# Changing an antibody Fv against a Marinomonas Hpt domain

The target was an Hpt domain-containing protein from Marinomonas.

Target sequence: MEEQENLIFDKASFHSRMGHNVQLISIVSKEFVKEASVQLEELKAISETGNRLDISRQAHKLKGSSAEVAGNRMQNVAFSLEQSAKRPESEVSQDTLIEKVVLLEQAFLELKKEIEQNA

Starting Fv, numbered sequentially along each chain: VH: EVQLQQPGPVLVKPGPSVKISCKASGFKNTDDYIHWVKQSHGKSLEWIGLVDPGADEIYYNQQFKGKATLTVDTSSSTAYMDLNSLTSEDSAVYYCTREDPSENILDVWGTGTTVTVSS VL: QIVLTQSPALMAASPGEKVTITCSVSSSSFFLPIHWYQQKSETSPKPWIYGNSNLASGVPVRFSGSGSGTSYSLTISSMEAEDAATYYCQQIKYTPETFGGGTKLEIK

The predicted pose of the binder on its target:
């Protein structure tokens, strides 16, 4: 049960939410990959500035995008980054935020691979 | 009904400070960001800053750091902005407004408080 | 900081005319959601268009938004008297968030 909440891709949940509509699944999957790719490039650029409010907002977007396709692992990493960026640097260093951005990109690449194999 | 209530017009002399309240009502989630915006003589809108009630964090536009102090009292659902060292350049309409977290649009605006600093 | 430049600053249109208001962005980034607000005299701004092209609740379908890169627009397909107002574009993605200078639209 806890392993389900950290799946790379919860295909069953995503397909059920889409009513098993193959065309809708394909459209939503392709839009996710396109949008999240851009959002991650922007997040990497934002993270270099050190602006924690901007990091938190972008992480929130990526959290929402991953949730739409039942990308539970990516969603969890995005949530962790969002919450960490809301903390002062004395509690969560900028280096820690950069590490979480790297983890988020890795989670996205895993999710993209899973989605493209099952689309 | 979701509303942000601000006081009516205030007339103040140069030098002292003024504190403007922004009382939220009808909100189901009081953790949304509350922004403050200055509008000079019905012209351009300038972002002053925001409060994040959920994380107890405050973010300022650098241009207003030292001029404005933002606080929130979560028990009364009221945000405050304190403007210090008043000059005629502070004469403006000041709005509080809520950021919608999913789209980041400022979707609920306060009634506005006209501050007139007389010479 | 990202500067938003609106044009024109002031315009008038007759009922039924097509109206286009532009918002130019000082630097191009990957994706910049532009929001639009309508403000009538003596009132608070109201959300109008969000994320470049989505109408806020209650906004008539004669309004549309478009754009990408450094150029964004708000279009009214057929001007009505109630559309007379000042329109502001905004970006909130990069701190400090910024607004355009406004376009005052009058009815002829």
């Amino acid at each position: 049960m806890e392993e389900q909440e950290n799946l790379i891709f919860d295909k069953a949940s995503f397909h059920s939410r889409m009513g098993h509509n193959v065309q809708l699944i394909s459209i939503v999957s392709k839009e996710f990959v396109k949008e999240a790719s851009v959002q991650l490039e922007e997040l990497k650029a934002i993270s270099e500035t050190g602006n924690r409010l901007d990091i938190s907002r972008q992480a929130h977007k990526l959290k929402g995008s991953s949730a739409e396709v039942a990308g539970n692992r990516m969603q969890n990493v995005a949530f962790s980054l969002e919450q960490s960026a809301k903390r002062p640097e004395s509690e969560v260093s900028q280096d820690t935020l950069i590490e979480k951005v790297v983890l988020l990109e890795q989670a996205f690449l895993e999710l993209k691979k899973e989605i493209e194999q099952n689309a | 009904e979701v509303q942000l209530q601000q006081p009516g017009p205030v007339l103040v002399k140069p030098g002292p400070s003024v504190k403007i309240s922004c009382k939220a009502s009808g909100f189901k989630n009081t953790d949304d960001y509350i922004h403050w915006v200055k509008q000079s003589h019905g012209k351009s809108l300038e972002w002053i800053g925001l409060v994040d009630p959920g994380a107890d964090e405050i973010y300022y536009n650098q241009q207003f750091k030292g001029k404005a102090t933002l606080t929130v009292d979560t028990s009364s659902s009221t945000a405050y902005m304190d403007l210090n060292s008043l000059t005629s350049e502070d004469s403006a309409v000041y709005y509080c407004t809520r950021e919608d977290p999913s789209e980041n649009i400022l979707d609920v605006w306060g009634t506005g408080t006209t501050v007139t600093v007389s010479s | 900081q990202i500067v938003l430049t609106q044009s024109p600053a002031l315009m008038a249109a007759s009922p039924g005319e097509k109206v286009t208001i532009t918002c130019s962005v000082s630097s191009s980034s990957f994706f910049l959601p532009i929001h639009w607000y309508q403000q009538k005299s003596e009132t608070s701004p109201k959300p109008w268009i969000y994320g470049n092209s989505n109408l806020a609740s209650g906004v008539p379908v004669r309004f549309s938004g478009s754009g990408s890169g450094t150029s964004y627009s708000l279009t009214i397909s057929s001007m009505e008297a109630e559309d007379a107002a000042t329109y502001y574009c905004q970006q909130i993605k990069y701190t400090p968030e910024t607004f355009g200078g406004g376009t005052k639209l009058e009815i002829k």

Every structure and binding effect described here was a computational prediction, not a measurement.

## Round 1

The starting Fv, the first template, received heavy A55Y and light F30H/T95Q. A55 had rested against target K86, F30 had covered target V38, E41 and E42, and T95 had hydrogen-bonded to target D54, partly through its backbone.

These changes were expected to weaken the complex greatly, and the template stayed. No reliable binding geometry emerged. The longer glutamine may have fitted poorly beside D54, but its effect could not be separated from the others.

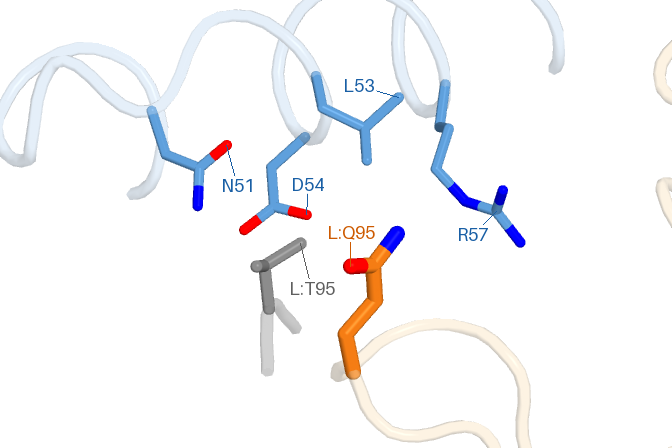
Light T95Q near target N51, L53, D54 and R57, with the old side chain gray, the new one orange and target residues blue. In every panel, a dashed line is a polar contact in that particular model; the description keeps to bonds found in a majority of the models.

## Round 2

Heavy Y33L/Y59M and light E97Q came next. Both tyrosines, in CDR-H1 and CDR-H2, had lain against target L53, while E97 had only grazed target R57.

On this prediction, binding would be much weaker, so the changes were dropped. The variant could not be placed with confidence. Leucine and methionine are hydrophobic but lack the broad ring faces that L53 may have needed.

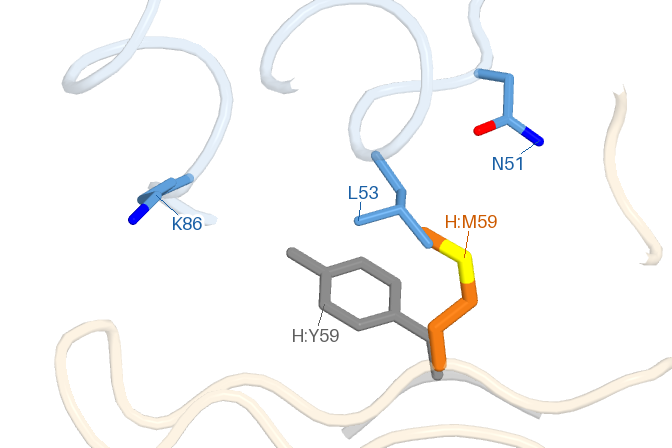
Heavy Y59M, overlaid on the template's pose, near target N51, L53 and K86.

## Round 3

Heavy Y33N was combined with light F30Y/K93N. Y33 had contacted target L53, F30 had covered target V38, E41 and E42, and K93 had formed a salt bridge with E42.

With these applied, predicted binding was sharply reduced, and the template was retained. The complex had no dependable structure. Losing a hydrophobic ring and a complementary charge together was a plausible cause.

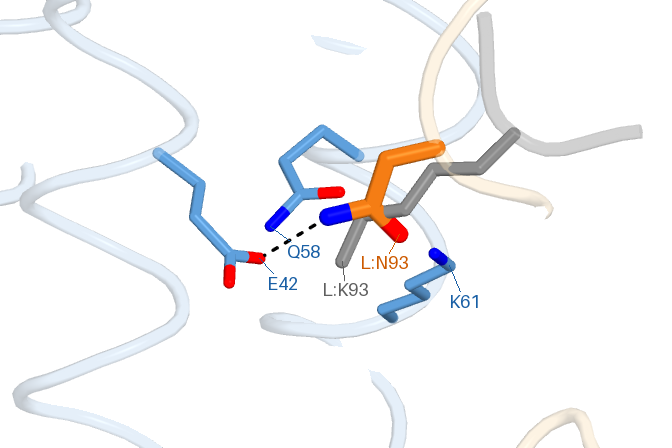
Light K93N near target E42, Q58 and K61.

## Round 4

Heavy E57Q/Y59F altered CDR-H2. E57 had brushed target K86 and P88, and Y59 had leaned on target L53.

Against the template, the pair was predicted to give a better binder, and this variant became the new template. Q57 settled against K86, and F59 kept the L53 contact. Heavy L50 also reached L53, and the heavy A55 backbone hydrogen-bonded to target R87. The loop seemingly sat more closely, though neither change could be credited alone.

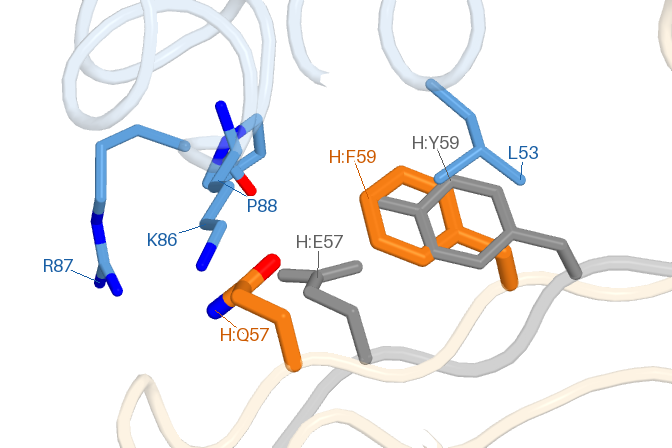
Heavy E57Q/Y59F near target L53, K86, R87 and P88.

## Round 5

This round introduced heavy A55Y/P101L. A55 had touched target K86 and made a backbone hydrogen bond to target R87; P101, in CDR-H3, had skimmed target H60.

The pair was expected to leave the complex about as stable, and was not adopted. Y55 lay against target Q83 and K86 and hydrogen-bonded to Q83, while L101 remained marginal. The lost R87 bond may have offset the new contacts.

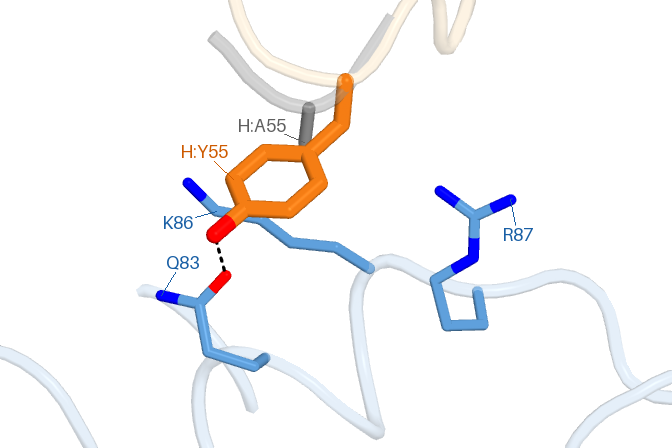
Heavy A55Y near target Q83, K86 and R87.

## Round 6

Heavy L50S/F59I replaced two CDR-H2 residues that had both pressed against target L53.

On this prediction, the pair would make binding far weaker, and the template stood. No trustworthy pose was found. A small polar serine and a branched isoleucine probably supplied too little nonpolar surface to enclose the target's leucine.

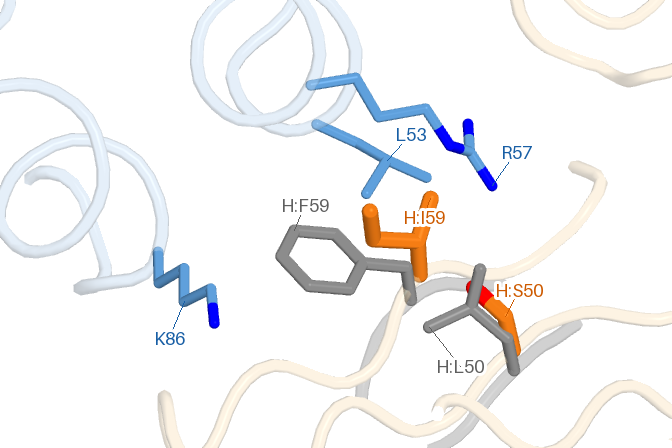
Heavy L50S/F59I, overlaid on the template's pose, near target L53, R57 and K86.

## Round 7

Heavy Y33Q/F59M accompanied light Y94R. Y33 and F59 had contacted target L53, and Y94, in CDR-L3, had contacted target I46.

With all three applied, modelled binding fell steeply, and they were discarded. The Fv's placement was uncertain. Each change removed a ring from an aliphatic partner, which likely undermined the hydrophobic part of the interface.

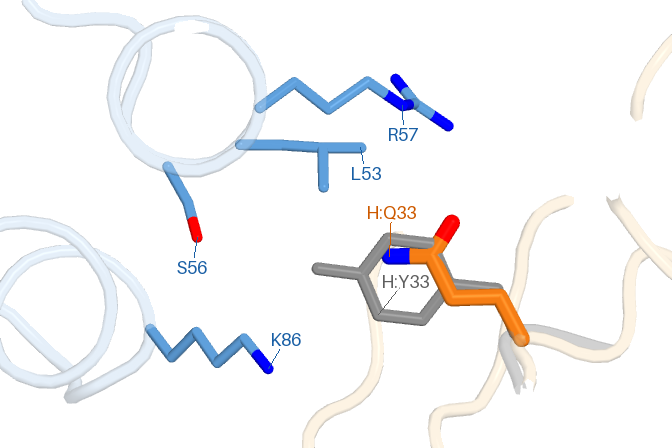
Heavy Y33Q, overlaid on the template's pose, near target L53, S56, R57 and K86.

## Round 8

Heavy A55Y/P101L returned with light F30V. A55 had engaged target K86 and R87, P101 had grazed target H60, and F30 had covered target E41, E42 and A45.

Against the template, the variant was predicted to be an essentially unchanged binder, and was set aside. Y55 again met target Q83 and K86, L101 rested on H60, and V30 made no lasting contact. Only F30V distinguished this from round 5, suggesting that the CDR-L1 ring was dispensable in this background.

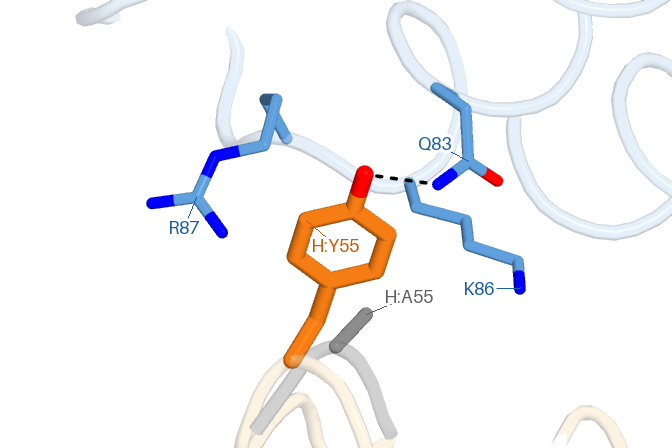
Heavy A55Y near target Q83, K86 and R87.

## Round 9

Heavy A55Y/F59Y/P101L restored the starting residue at position 59. A55 had engaged target K86 and R87, F59 had lain on target L53, and P101 had been at the edge of target H60.

The combination was expected to strengthen the complex, and it became the template. Y55 hydrogen-bonded to target Q83 and stretched across Q83, K86 and R87, while heavy Q57 eased away from K86. Y59 kept L53, and L101 stayed peripheral.

Only F59Y separated this variant from round 5, so tyrosine appeared preferable at 59 alongside Y55 and L101. Its hydroxyl made no evident new bond, leaving the reason unclear.

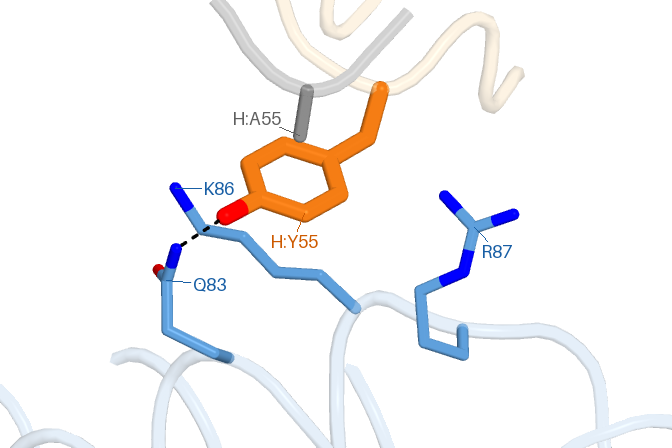
Heavy A55Y near target Q83, K86 and R87.

## Round 10

Heavy G54E/Q57E/S102D added acidic side chains. G54 had lacked a stable contact, Q57 had brushed target K86 and P88, and S102 had brushed target H60 and K61.

On this prediction, binding would be little different, so the template remained. E54 formed a salt bridge with K86, and E57 lay against P88. D102 hydrogen-bonded to H60 and, through the backbone, to K61; light F30 regained target A45. The cost of stripping water from the new charges may have cancelled these gains.

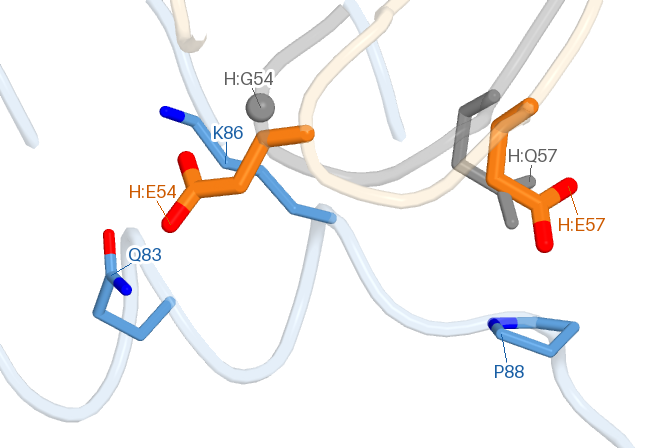
Heavy G54E/Q57E near target Q83, K86 and P88.

## Round 11

Heavy G54E was joined by light F30V/E97D. G54 had had no consistent partner, F30 had covered target E41 and E42, and E97 had lightly touched target R57.

With these applied, predicted binding was reduced, and none was kept. D97 formed a salt bridge with R57 and heavy Q57 met target P88, but E54 only grazed target K86 and V30 lost contact. Since F30V had been tolerated in round 8, the contacts did not clearly explain the decline.

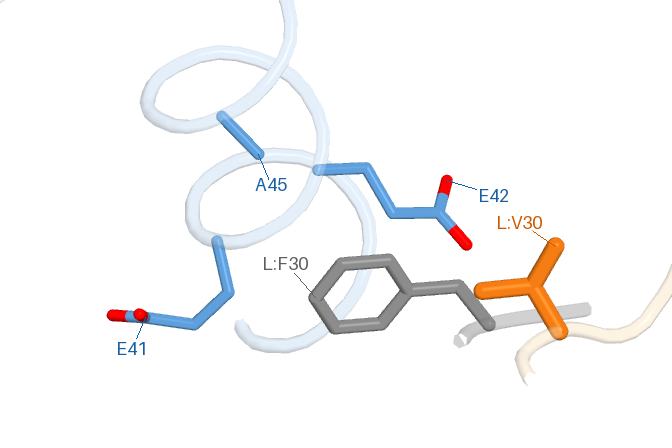
Light F30V near target E41, E42 and A45.

## Round 12

Light I92A/Y94R altered CDR-L3. I92 had lain along target R57 and hydrogen-bonded to it through the backbone, while Y94 had rested on target I46.

Against the template, the pair was predicted to give a poorer binder, and was rejected. A92 kept the backbone bond but lost the side-chain packing. R94 still reached I46, and light E97 gained a salt bridge with R57. That bridge apparently could not make up for the lost nonpolar surface.

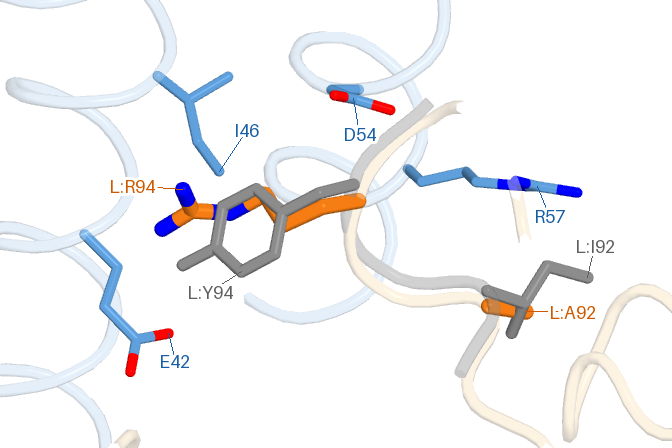
Light I92A/Y94R near target E42, I46, D54 and R57.

## Round 13

Heavy Y33F was paired with light F30H. Y33 had contacted target L53, and F30 had contacted target E41 and E42.

The pair was expected to weaken the complex, so the template was unchanged. F33 retained L53 and also touched target K86, whereas H30 had no steady partner. Either the missing hydroxyl or the more polar ring at light 30 could have been responsible. This variant still had a defined pose, unlike those with nonaromatic residues at heavy 33.

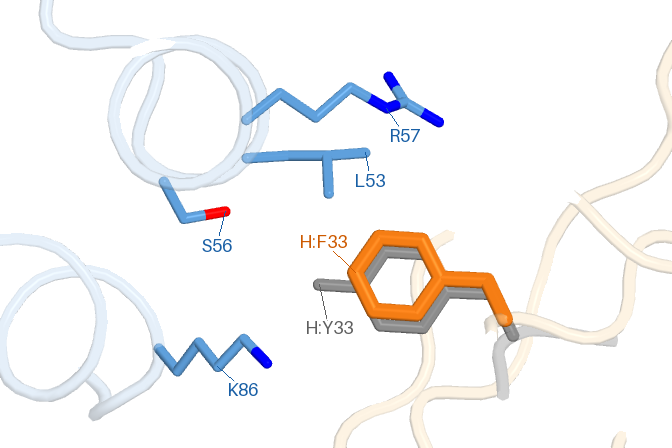
Heavy Y33F near target L53, S56, R57 and K86.

## Round 14

Heavy Y33V/Y55F was combined with light I92L. Y33 had contacted target L53. Y55 had spanned target Q83, K86 and R87, hydrogen-bonding to Q83, and I92 had held target R57 through packing and a backbone bond.

On this prediction, binding would be far weaker, and the changes were abandoned. No credible complex emerged. Losing the ring at 33 fitted the earlier pattern, although the missing hydroxyl at 55 and the reshaped side chain at light 92 may also have mattered.

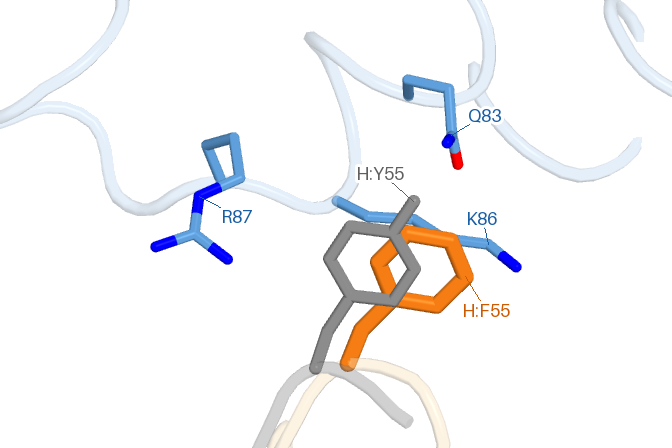
Heavy Y55F near target Q83, K86 and R87.

## The resulting design

The best design came from round 9 and differed from the start by heavy A55Y/E57Q/P101L. It was predicted to bind far better than the starting Fv, with moderate confidence in the modelled interface.

Final sequence: VH: EVQLQQPGPVLVKPGPSVKISCKASGFKNTDDYIHWVKQSHGKSLEWIGLVDPGYDQIYYNQQFKGKATLTVDTSSSTAYMDLNSLTSEDSAVYYCTREDLSENILDVWGTGTTVTVSS VL: QIVLTQSPALMAASPGEKVTITCSVSSSSFFLPIHWYQQKSETSPKPWIYGNSNLASGVPVRFSGSGSGTSYSLTISSMEAEDAATYYCQQIKYTPETFGGGTKLEIK

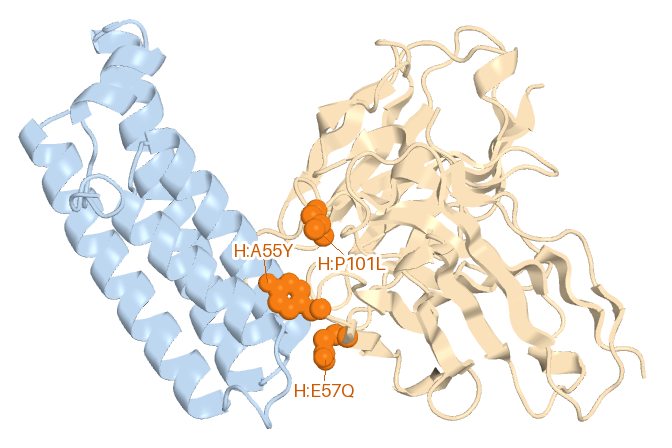
The whole final complex, with the target pale blue, the binder pale orange and side chains that differ from the start as orange spheres.

## What the predictions favored

The predictions favored aromatic rings at heavy 33 and 59 against target L53, with tyrosine at both in the best design. Every variant lacking a ring at either position lost its defined pose, though always alongside other changes. Heavy Y55 offered a ring and a hydroxyl to the target's Q83, K86 and R87 patch, but appeared in an improved design only together with Y59 and L101.

The best design also kept nonpolar packing from light I92 on target R57 and light Y94 on target I46. Salt bridges joined heavy E99 to target R57 and light K93 to target E42. Hydrogen bonds linked light T95 to target D54, heavy N104 to target K61, and the light F31 backbone to target E42. Light F30 seemed less essential, and the separate value of heavy Q57 and L101 remained unresolved.

The predictions argued against shrinking the hydrophobic residues around target L53 or making them polar, and against trading CDR-L3 packing for charge. Extra acidic residues at the rim added contacts without improving predicted binding.